Minibinder against an Algoriphagus chaperonin: design notes

The surface this binder covers is a shallow, mixed patch. Strands make up much of it, loops fill the gaps, and a few helix residues sit at the edges. Aromatic and other nonpolar side chains offer places to pack, while charged groups of both signs lie among them, so a binder needs both greasy contacts and well-placed charges. The target is a chaperonin from Algoriphagus, possibly one domain of it; chaperonins help other proteins fold. Every structure and every binding effect described here is computed, not measured, and would need experiments to confirm it.

Target sequence: MITQIEMLAHFLPLLETSGKRYKKKSMVRAKKAQAGLVVVTKTSDGDETKNTAETGDWLVENQTSTNELYLVKAETFKKKYSLVQSLEQGWGCYQPKGEISGLIVGKDHLEAFGATSVMEFQAPWKDTMIVKPGDMLVVPPEKDEIYRIAIKEFGETYVEI
Starting binder, 76 residues: GVRVEIVLNSPNFQVTIVLKDNQVSLLLKEKHPPLEGSLAEIYKLMEKASKIAKKIAKEYEKETGKKVKIISERLN

Backbone model:
Amino acid sequence: MITQIEMLAHFLPLLETSGKRYKKKSMVRAKKAQAGLVVVTKTSDGDETKNTAETGDWLVENQTSTNELYLVKAETFKKKYSLVQSLEQGWGCYQPKGEISGLIVGKDHLEAFGATSVMEFQAPWKDTMIVKPGDMLVVPPEKDEIYRIAIKEFGETYVEI
Amino acid sequence: GVRVEIVLNSPNFQVTIVLKDNQVSLLLKEKHPPLEGSLAEIYKLMEKASKIAKKIAKEYEKETGKKVKIISERLN
Repeated sequence: MITQIEMLAHFLPLLETSGKRYKKKSMVRAKKAQAGLVVVTKTSDGDETKNTAETGDWLVENQTSTNELYLVKAETFKKKYSLVQSLEQGWGCYQPKGEISGLIVGKDHLEAFGATSVMEFQAPWKDTMIVKPGDMLVVPPEKDEIYRIAIKEFGETYVEI
Repeated sequence: GVRVEIVLNSPNFQVTIVLKDNQVSLLLKEKHPPLEGSLAEIYKLMEKASKIAKKIAKEYEKETGKKVKIISERLN
């Protein structure tokens, strides 16, 4: 099994020379939260997590089929989101700032590990992950993990900067 | 098609467990950015998902006699 360390050692130099930078297409809606607001999230165990807003917290709404709500601390929100457009009632449309680096995998990249068409490697969370020619290998800004996104899902989620 | 679909959530992530084409896929999605580093949260979520996936794989192998791979994927 090819480890995270082995993957990073091989691909980080390639990402620096041939990789590209990407950001998420989807935006969020967000507003300053009223102190005392309770946001409820159901977990996979059926439990509910309740988070109460403190002064300076932001209420964020994802643009998904369920439009999940969550609270973000002011310092974190400032670091992770940029205002795109003001909306009504204190809401704004925000772009996530996070960038990732990505490289489309070629057959020659897999041959370096003795693979021909399909390569298994250990995901950051230890499970088996598969990469094929044409897939996107991705690292976050911290460059401490590497994972695969299929090119279709990547194109639906990300845009080149 | 899809034979099994189970969804697990953590505060910042979702994993969908899907049985299709003799493979169990663990489909990891970031719902929104975590406040701090995310890897510990992902490890905990994926450990739960992997246990369920192993049960699904064992039952499918018992019913069909076919071997099943368990593969993780990141959706975003």

The starting binder lays strands and one helix across the patch. Leu28 on strand 3 and Ile42, Tyr43 and Met46 on the helix pack on the target's Trp125. Three salt bridges surround this center: binder Glu30 with target Lys24, binder Lys69 with target Glu120, and binder Glu73 with target Arg148. Strand 4 also pairs with the target backbone at Thr128. This binder is the first current lead.

The first design carries E30Q. Glu30 sits on strand 3 and forms the salt bridge with the target's Lys24. My guess is that E30Q weakens binding, and the predicted loss is large. The model finds no reliable placement for the changed complex, so the new contacts can't be read. Glutamine is close to glutamate in size but has no charge, so the lost attraction to Lys24 is the likely reason. The starting binder stays the lead.

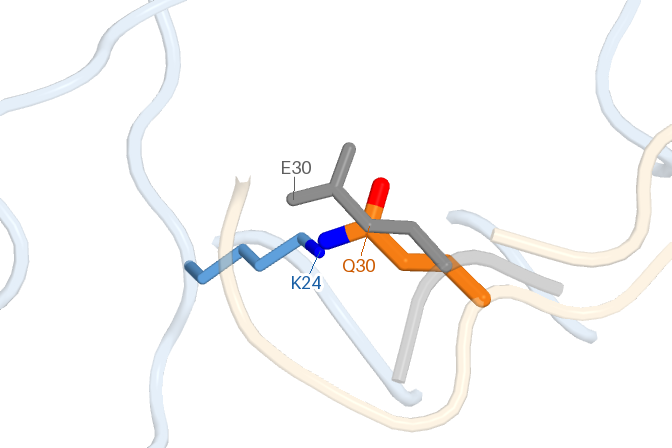
E30Q in close-up, with the old side chain in gray, the new one in orange and the target's Lys24 in blue. Dashes in these pictures mark polar contacts in a single prediction; the text follows the consensus of the predictions, so the two can differ.

The next design combines L26D and S50A. Leu26, on strand 3, only grazes the target's Asp127, while Ser50, on the helix, hydrogen-bonds to that same residue. L26D with S50A in the binder, compared with the current lead, is predicted to produce much looser binding. Again no dependable pose emerges. An aspartate near Asp127 would put two negative charges close together, and alanine can't replace the serine's hydrogen bond; either could contribute, and the pair doesn't separate them. Neither mutation is kept.

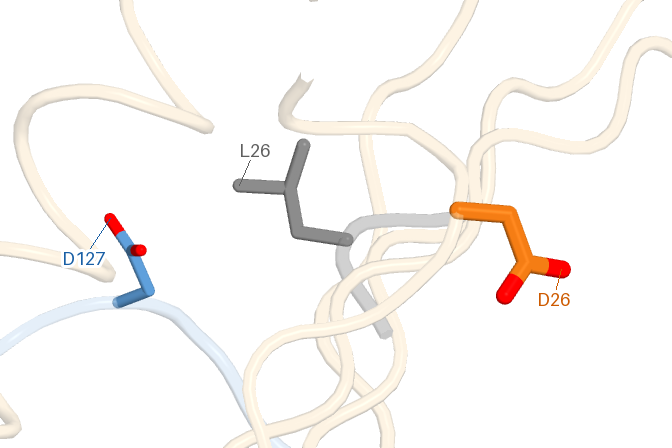
L26D near the target's Asp127, with the variant laid onto the earlier design's pose.

R74Q is a single mutation on strand 4. Arg74 packs on two aromatic target residues, Trp125 and Tyr147. If R74Q is made, binding to the target is likely to be much poorer, by the model's estimate. The complex has no trustworthy pose, so what Gln74 touches is unknown. Glutamine is shorter and uncharged, and losing arginine's reach or its charge may be what hurts. Arg74 stays in the lead.

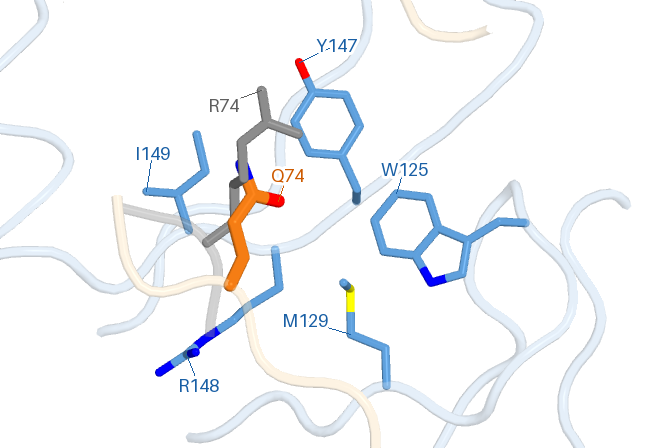
R74Q in close-up, with the target's Trp125, Met129, Tyr147, Arg148 and Ile149.

Another design pairs K31E with R74L. Lys31, in a loop, makes a hydrogen bond through its backbone to the target's Asn62; Arg74 has the aromatic packing just described. By the model's reckoning, the K31E and R74L variant is a far weaker binder than the current lead. The prediction offers no firm placement for either new side chain. Leucine is nonpolar but lacks arginine's charge, which fits the result with glutamine at 74. How much K31E adds can't be told. The lead is unchanged.

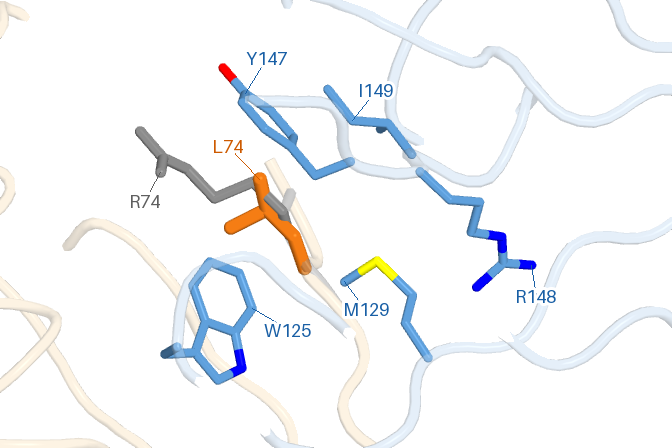
R74L in close-up, with the target's Trp125, Met129, Tyr147, Arg148 and Ile149.

P33W and R74W come together next. Pro33, in the loop before the helix, lightly touches the target's Tyr70, Lys80 and Tyr81, and Arg74 packs on Trp125 and Tyr147. As long as P33W and R74W are included, the binder is predicted to underperform the current lead by a wide margin. The model can't place the complex with confidence. Tryptophan is large and aromatic but uncharged, so bulk alone may not replace Arg74, though the bulky change at 33 could also be at fault. Both are dropped.

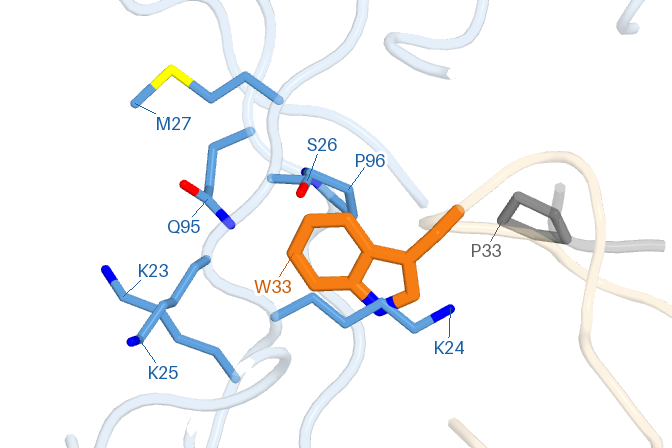
P33W, laid onto the earlier design's pose, near the target's Lys23, Lys24, Lys25, Ser26, Met27, Gln95 and Pro96.

The following design joins N9S with E30Y. Asn9, on strand 1, pairs with the target's Ser44 through hydrogen bonds made by its backbone, and Glu30 holds the salt bridge to Lys24. My guess is that N9S with E30Y weakens binding, a plain predicted loss. Ser9 now only brushes the target's Thr43, and Tyr30 lightly touches Tyr147. Leu35 also loses its packing on Val72, and Tyr43 its hydrogen bond to the backbone of Pro124. Tyrosine carries no charge to answer Lys24, a probable part of the cost, but the share of each mutation is open. The lead stays as it was.

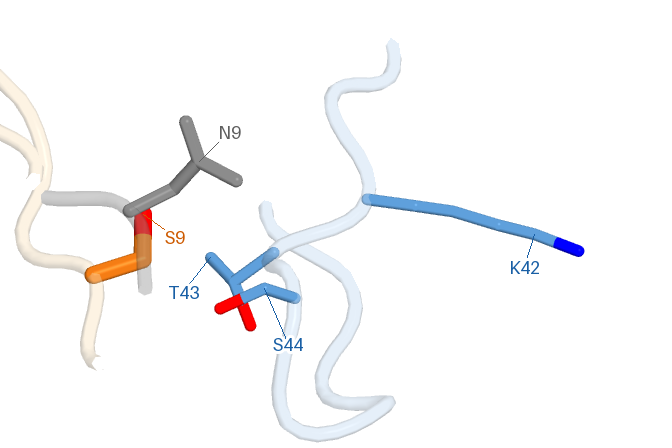
N9S in close-up, with the target's Lys42, Thr43 and Ser44.

L28E changes a strand 3 leucine that packs on the target's Trp125. L28E in the binder, when compared with the current lead, produces looser predicted binding, by a plain margin. Glu28 still packs on Trp125 and even hydrogen-bonds to it, and Leu26, Lys31 and Arg74 pick up packing on the target's Asp127, Glu68 and Ile149. Tyr43, however, loses its contacts with Pro124, and Ser72 its hydrogen bond to Trp125. A charged side chain is probably a poor match for this aromatic, largely nonpolar spot. Leu28 is retained.

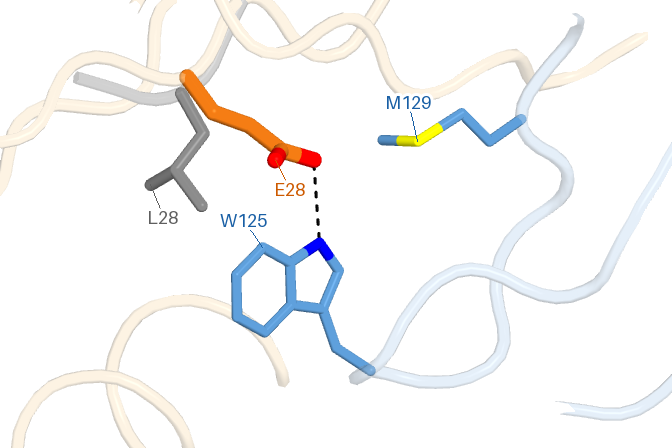
L28E in close-up, with the target's Trp125 and Met129.

S50F and L75F are tried as a pair. Ser50 hydrogen-bonds to the target's Asp127, and Leu75, in the loop after strand 4, lightly touches Ile149, Glu153 and Thr157. If S50F and L75F are made, binding is likely to be much poorer, according to the prediction. No settled pose is available. Phenylalanine can't make the serine's hydrogen bond and is far larger, a possible cause, but L75F may matter as much. Neither joins the lead.

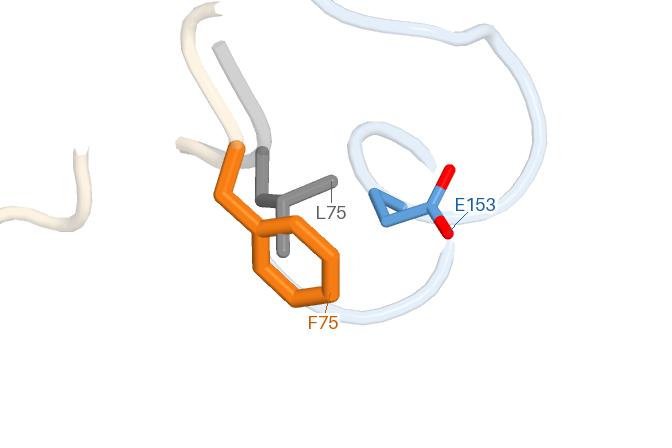
L75F in close-up, with the target's Glu153.

S72T is a small change on strand 4. Ser72 hydrogen-bonds to the target's Trp125 and Asp127, packs on both, and pairs backbone to backbone with Thr128. By the model's reckoning, the S72T variant is a stronger binder than the current lead, by a plain margin. Thr72 keeps the backbone pairing and the hydrogen bond to Trp125, gives up the one to Asp127, and adds packing on Met129. Threonine keeps serine's hydroxyl and brings an extra methyl, which probably accounts for the new nonpolar contact. S72T is carried forward, and this design becomes the lead.

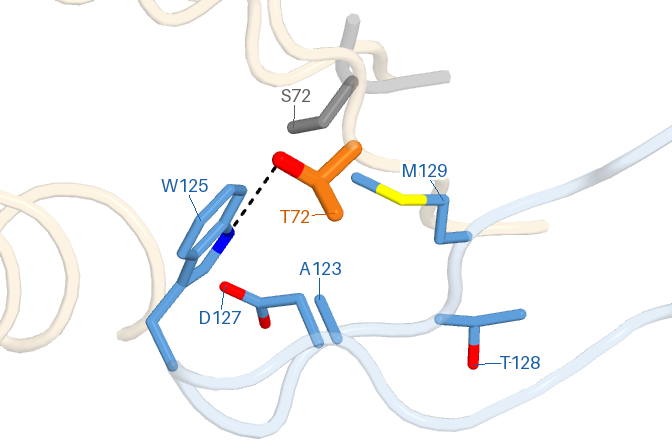
S72T in close-up, with the target's Ala123, Trp125, Asp127, Thr128 and Met129.

E36K reverses a charge in the loop leading into the helix, where Glu36 just reaches the target's Lys80. As long as E36K is included, the binder is predicted to underperform the current lead, by a plain margin. Lys36 stays near Lys80 and also grazes the target's Glu142, while Asn76 gains packing on Thr157. Two positive charges facing each other at Lys80 may explain the loss, though the nearby Glu142 should soften it. Glu36 remains.

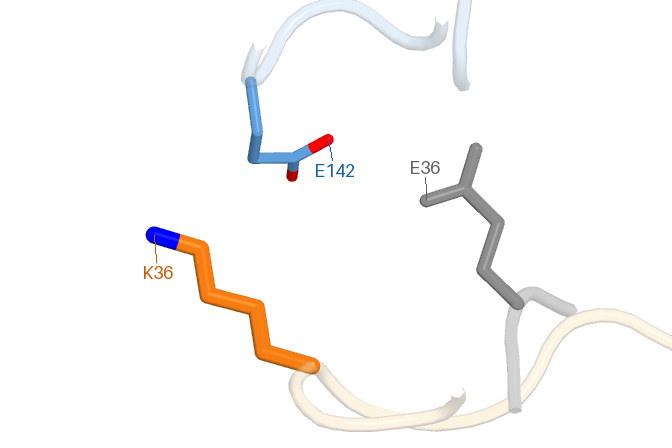
E36K near the target's Glu142, with the old binder laid onto the new pose.

S50T and L75F form the next design. Ser50 hydrogen-bonds to the target's Asp127, and Leu75 lightly touches Glu153. My guess is that S50T with L75F weakens binding, with a large predicted loss. Thr50 keeps the hydrogen bond to Asp127, and Phe75 packs more fully on Glu153. The local contacts therefore don't explain the drop. A bulky aromatic ring against a charged glutamate may be a poor trade, but the two mutations aren't separated. The lead is unchanged.

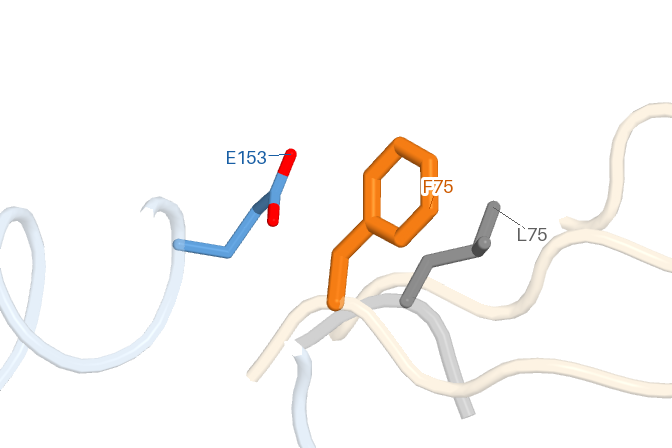
L75F in close-up, with the target's Glu153.

P34V and E36G both fall in the loop before the helix. In the current lead Pro34 packs on the target's Val28 and Pro96, and Glu36 grazes Lys80. P34V with E36G in the binder, compared with the current lead, produces tighter predicted binding, by a plain margin. Val34 now packs on Lys80 and Tyr81, and Gly36 still sits lightly against Lys80. The shift in nonpolar packing at 34 may help, but the gain belongs to the pair. Both mutations are carried forward in the new lead.

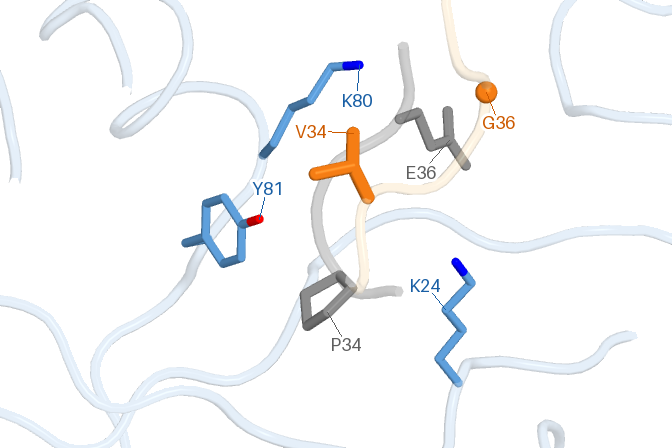
P34V and E36G, with the old binder laid onto the new pose, near the target's Lys24, Lys80 and Tyr81.

E73I and R74F alter neighbors on strand 4. Glu73 forms the salt bridge with the target's Arg148, and Arg74 packs on Trp125 and Tyr147. If E73I and R74F are made, binding is likely to be much poorer, as the model sees it. The new contacts are too uncertain to read. Both replacements are uncharged, so the loss of two charges at once is a likely reason. The lead keeps Glu73 and Arg74.

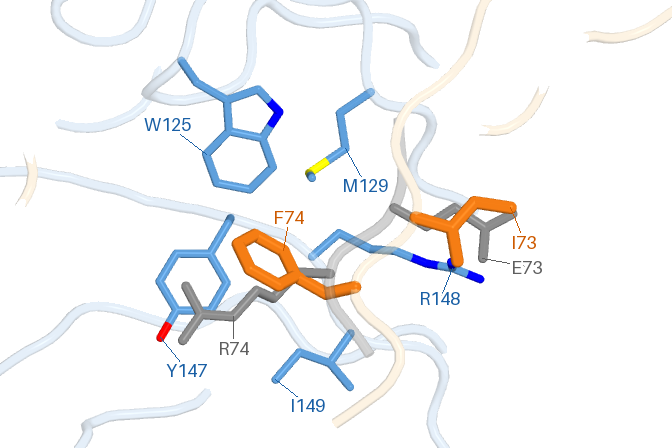
R74F and E73I, laid onto the earlier design's pose, with the target's Trp125, Met129, Tyr147, Arg148 and Ile149.

T72V comes with E73D. Thr72 hydrogen-bonds to the target's Trp125, packs on Trp125, Asp127 and Met129, and pairs with the backbone of Thr128; Glu73 holds Arg148. By the model's reckoning, the T72V and E73D variant is a far weaker binder than the current lead. Its pose is not dependable. Valine is about threonine's size but has no hydroxyl, and aspartate keeps the charge on a shorter side chain, so either position could be losing a polar contact. Neither is adopted.

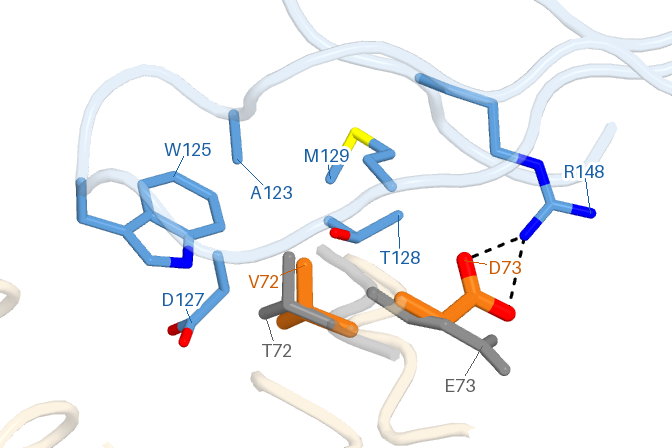
T72V and E73D in close-up, with the target's Ala123, Trp125, Asp127, Thr128, Met129 and Arg148.

R3K is on strand 1, where Arg3 has no steady contact with the target. As long as R3K is included, the binder is expected to track the current lead closely. Lys3 has no steady contact either, although His32 gains packing on the target's Glu68. One positive side chain replaces another away from the interface, so little change makes sense. The lead stays as it was, with Arg3.

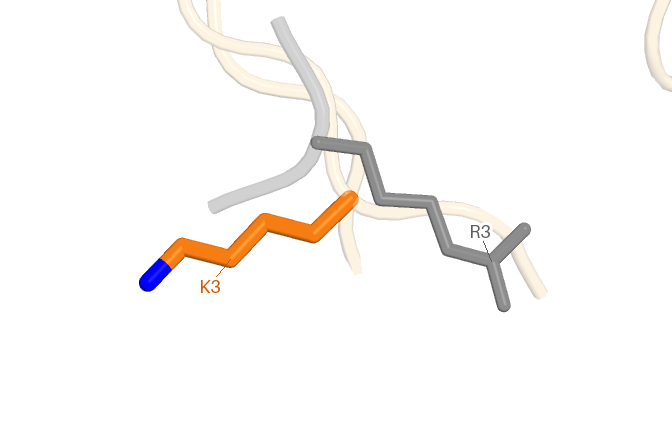
R3K in close-up, where no target residue is close enough to be drawn.

K29R and H32E are made together. Lys29, on strand 3, has no steady target contact; His32, in the following loop, hydrogen-bonds through its backbone to the target's Lys24 and packs on Tyr70. My guess is that K29R with H32E strengthens binding, a plain predicted gain. Arg29 still has no steady contact, and Glu32 only skims Ser26, Asn62 and Tyr70. Elsewhere, Val34 trades its packing on Lys80 for a backbone hydrogen bond to Tyr81, Leu39 packs on Glu145, and Arg74 adds packing on Ile149. The contacts at the mutated positions don't explain the gain; those farther away may. Both mutations are carried forward in the new lead.

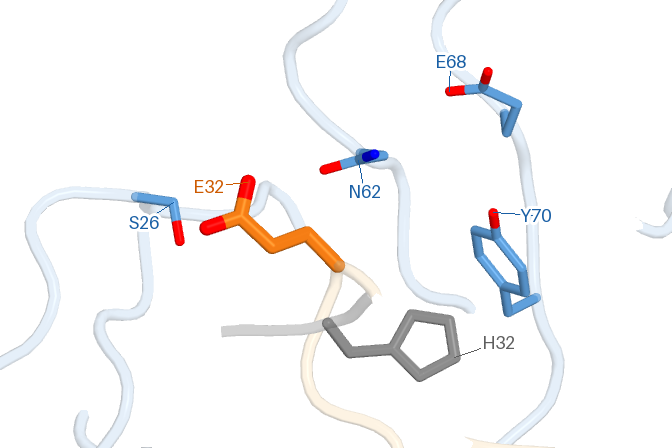
H32E in close-up, with the target's Ser26, Asn62, Glu68 and Tyr70.

L26T and E73T touch two strands. Leu26 now packs on the target's Asp127, and Glu73 bridges to Arg148. L26T with E73T in the binder, compared with the current lead, is predicted to produce much looser binding. Thr26 only skims Asp127, Thr73 lightly touches Met129 and Arg148, and Arg74 loses its packing on Ile149. Threonine has no charge to pair with Arg148, a likely part of the loss, though L26T may share in it. The lead is kept.

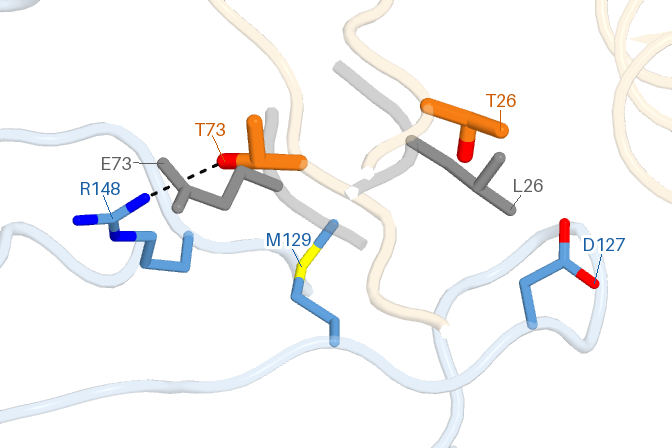
E73T and L26T in close-up, with the target's Asp127, Met129 and Arg148.

E30L and L39V make up the following design. Glu30 forms the salt bridge with the target's Lys24, and Leu39, on the helix, packs on Glu145. If E30L and L39V are made, binding is likely to be much poorer, the model suggests. Leu30 and Val39 barely reach those same two residues. Pro33 loses its packing on Tyr70, Val34 its backbone hydrogen bond to Tyr81, and Arg74 its packing on Ile149. Leucine can't pair with Lys24's charge, and valine is shorter than leucine, so both may contribute. Neither is kept.

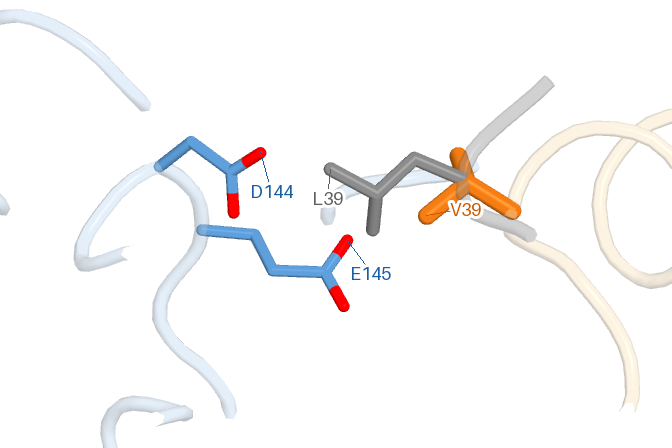
L39V in close-up, with the target's Asp144 and Glu145.

The best design overall is therefore the one that brought in K29R and H32E, on top of S72T, P34V and E36G. It is predicted to bind far better than the starting binder, and its modelled interface is confident.

Best design: GVRVEIVLNSPNFQVTIVLKDNQVSLLLREKEPVLGGSLAEIYKLMEKASKIAKKIAKEYEKETGKKVKIITERLN

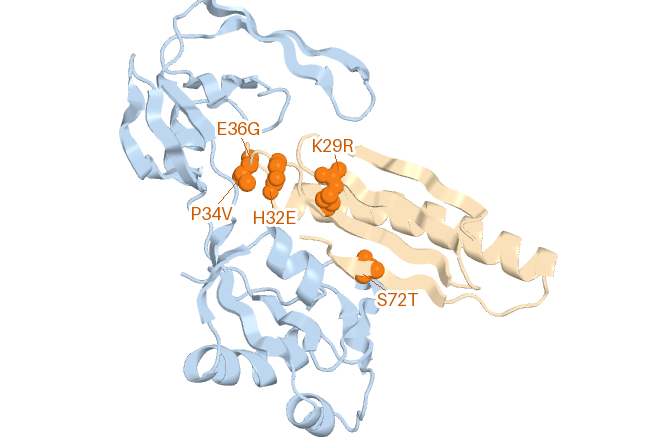
The whole complex, with the target in pale blue, the binder in pale orange and the side chains that differ from the start as orange spheres.

What this target wants, as far as the predictions show, is a nonpolar center held in place by matched charges. Around Trp125 they favor Leu28, Ile42, Tyr43 and Met46; only position 28 was tested, and glutamate there costs binding. At 30 they favor glutamate facing Lys24: removing only its charge is costly, and tyrosine and leucine also fare badly, though in pairs. At 74 they favor arginine, since glutamine alone fails, as do leucine, tryptophan and phenylalanine in company. Glutamate at 73, facing Arg148, looks worth keeping, but every test there included a second mutation.

Position 72 suits a small side chain with a hydroxyl, threonine above serine. Valine did poorly there, but only alongside E73D. Leucine seems the safer choice at 26, 39 and 75, again on paired evidence. Ser50 is unresolved, because each replacement came with another mutation. In the loop before the helix, the predictions favor valine at 34 with glycine at 36, and disfavor lysine at 36, near Lys80. Arginine at 29 and glutamate at 32 help as a pair, for reasons the contacts leave unclear. The main things to avoid are uncharged replacements at the salt bridges and charge placed against Trp125.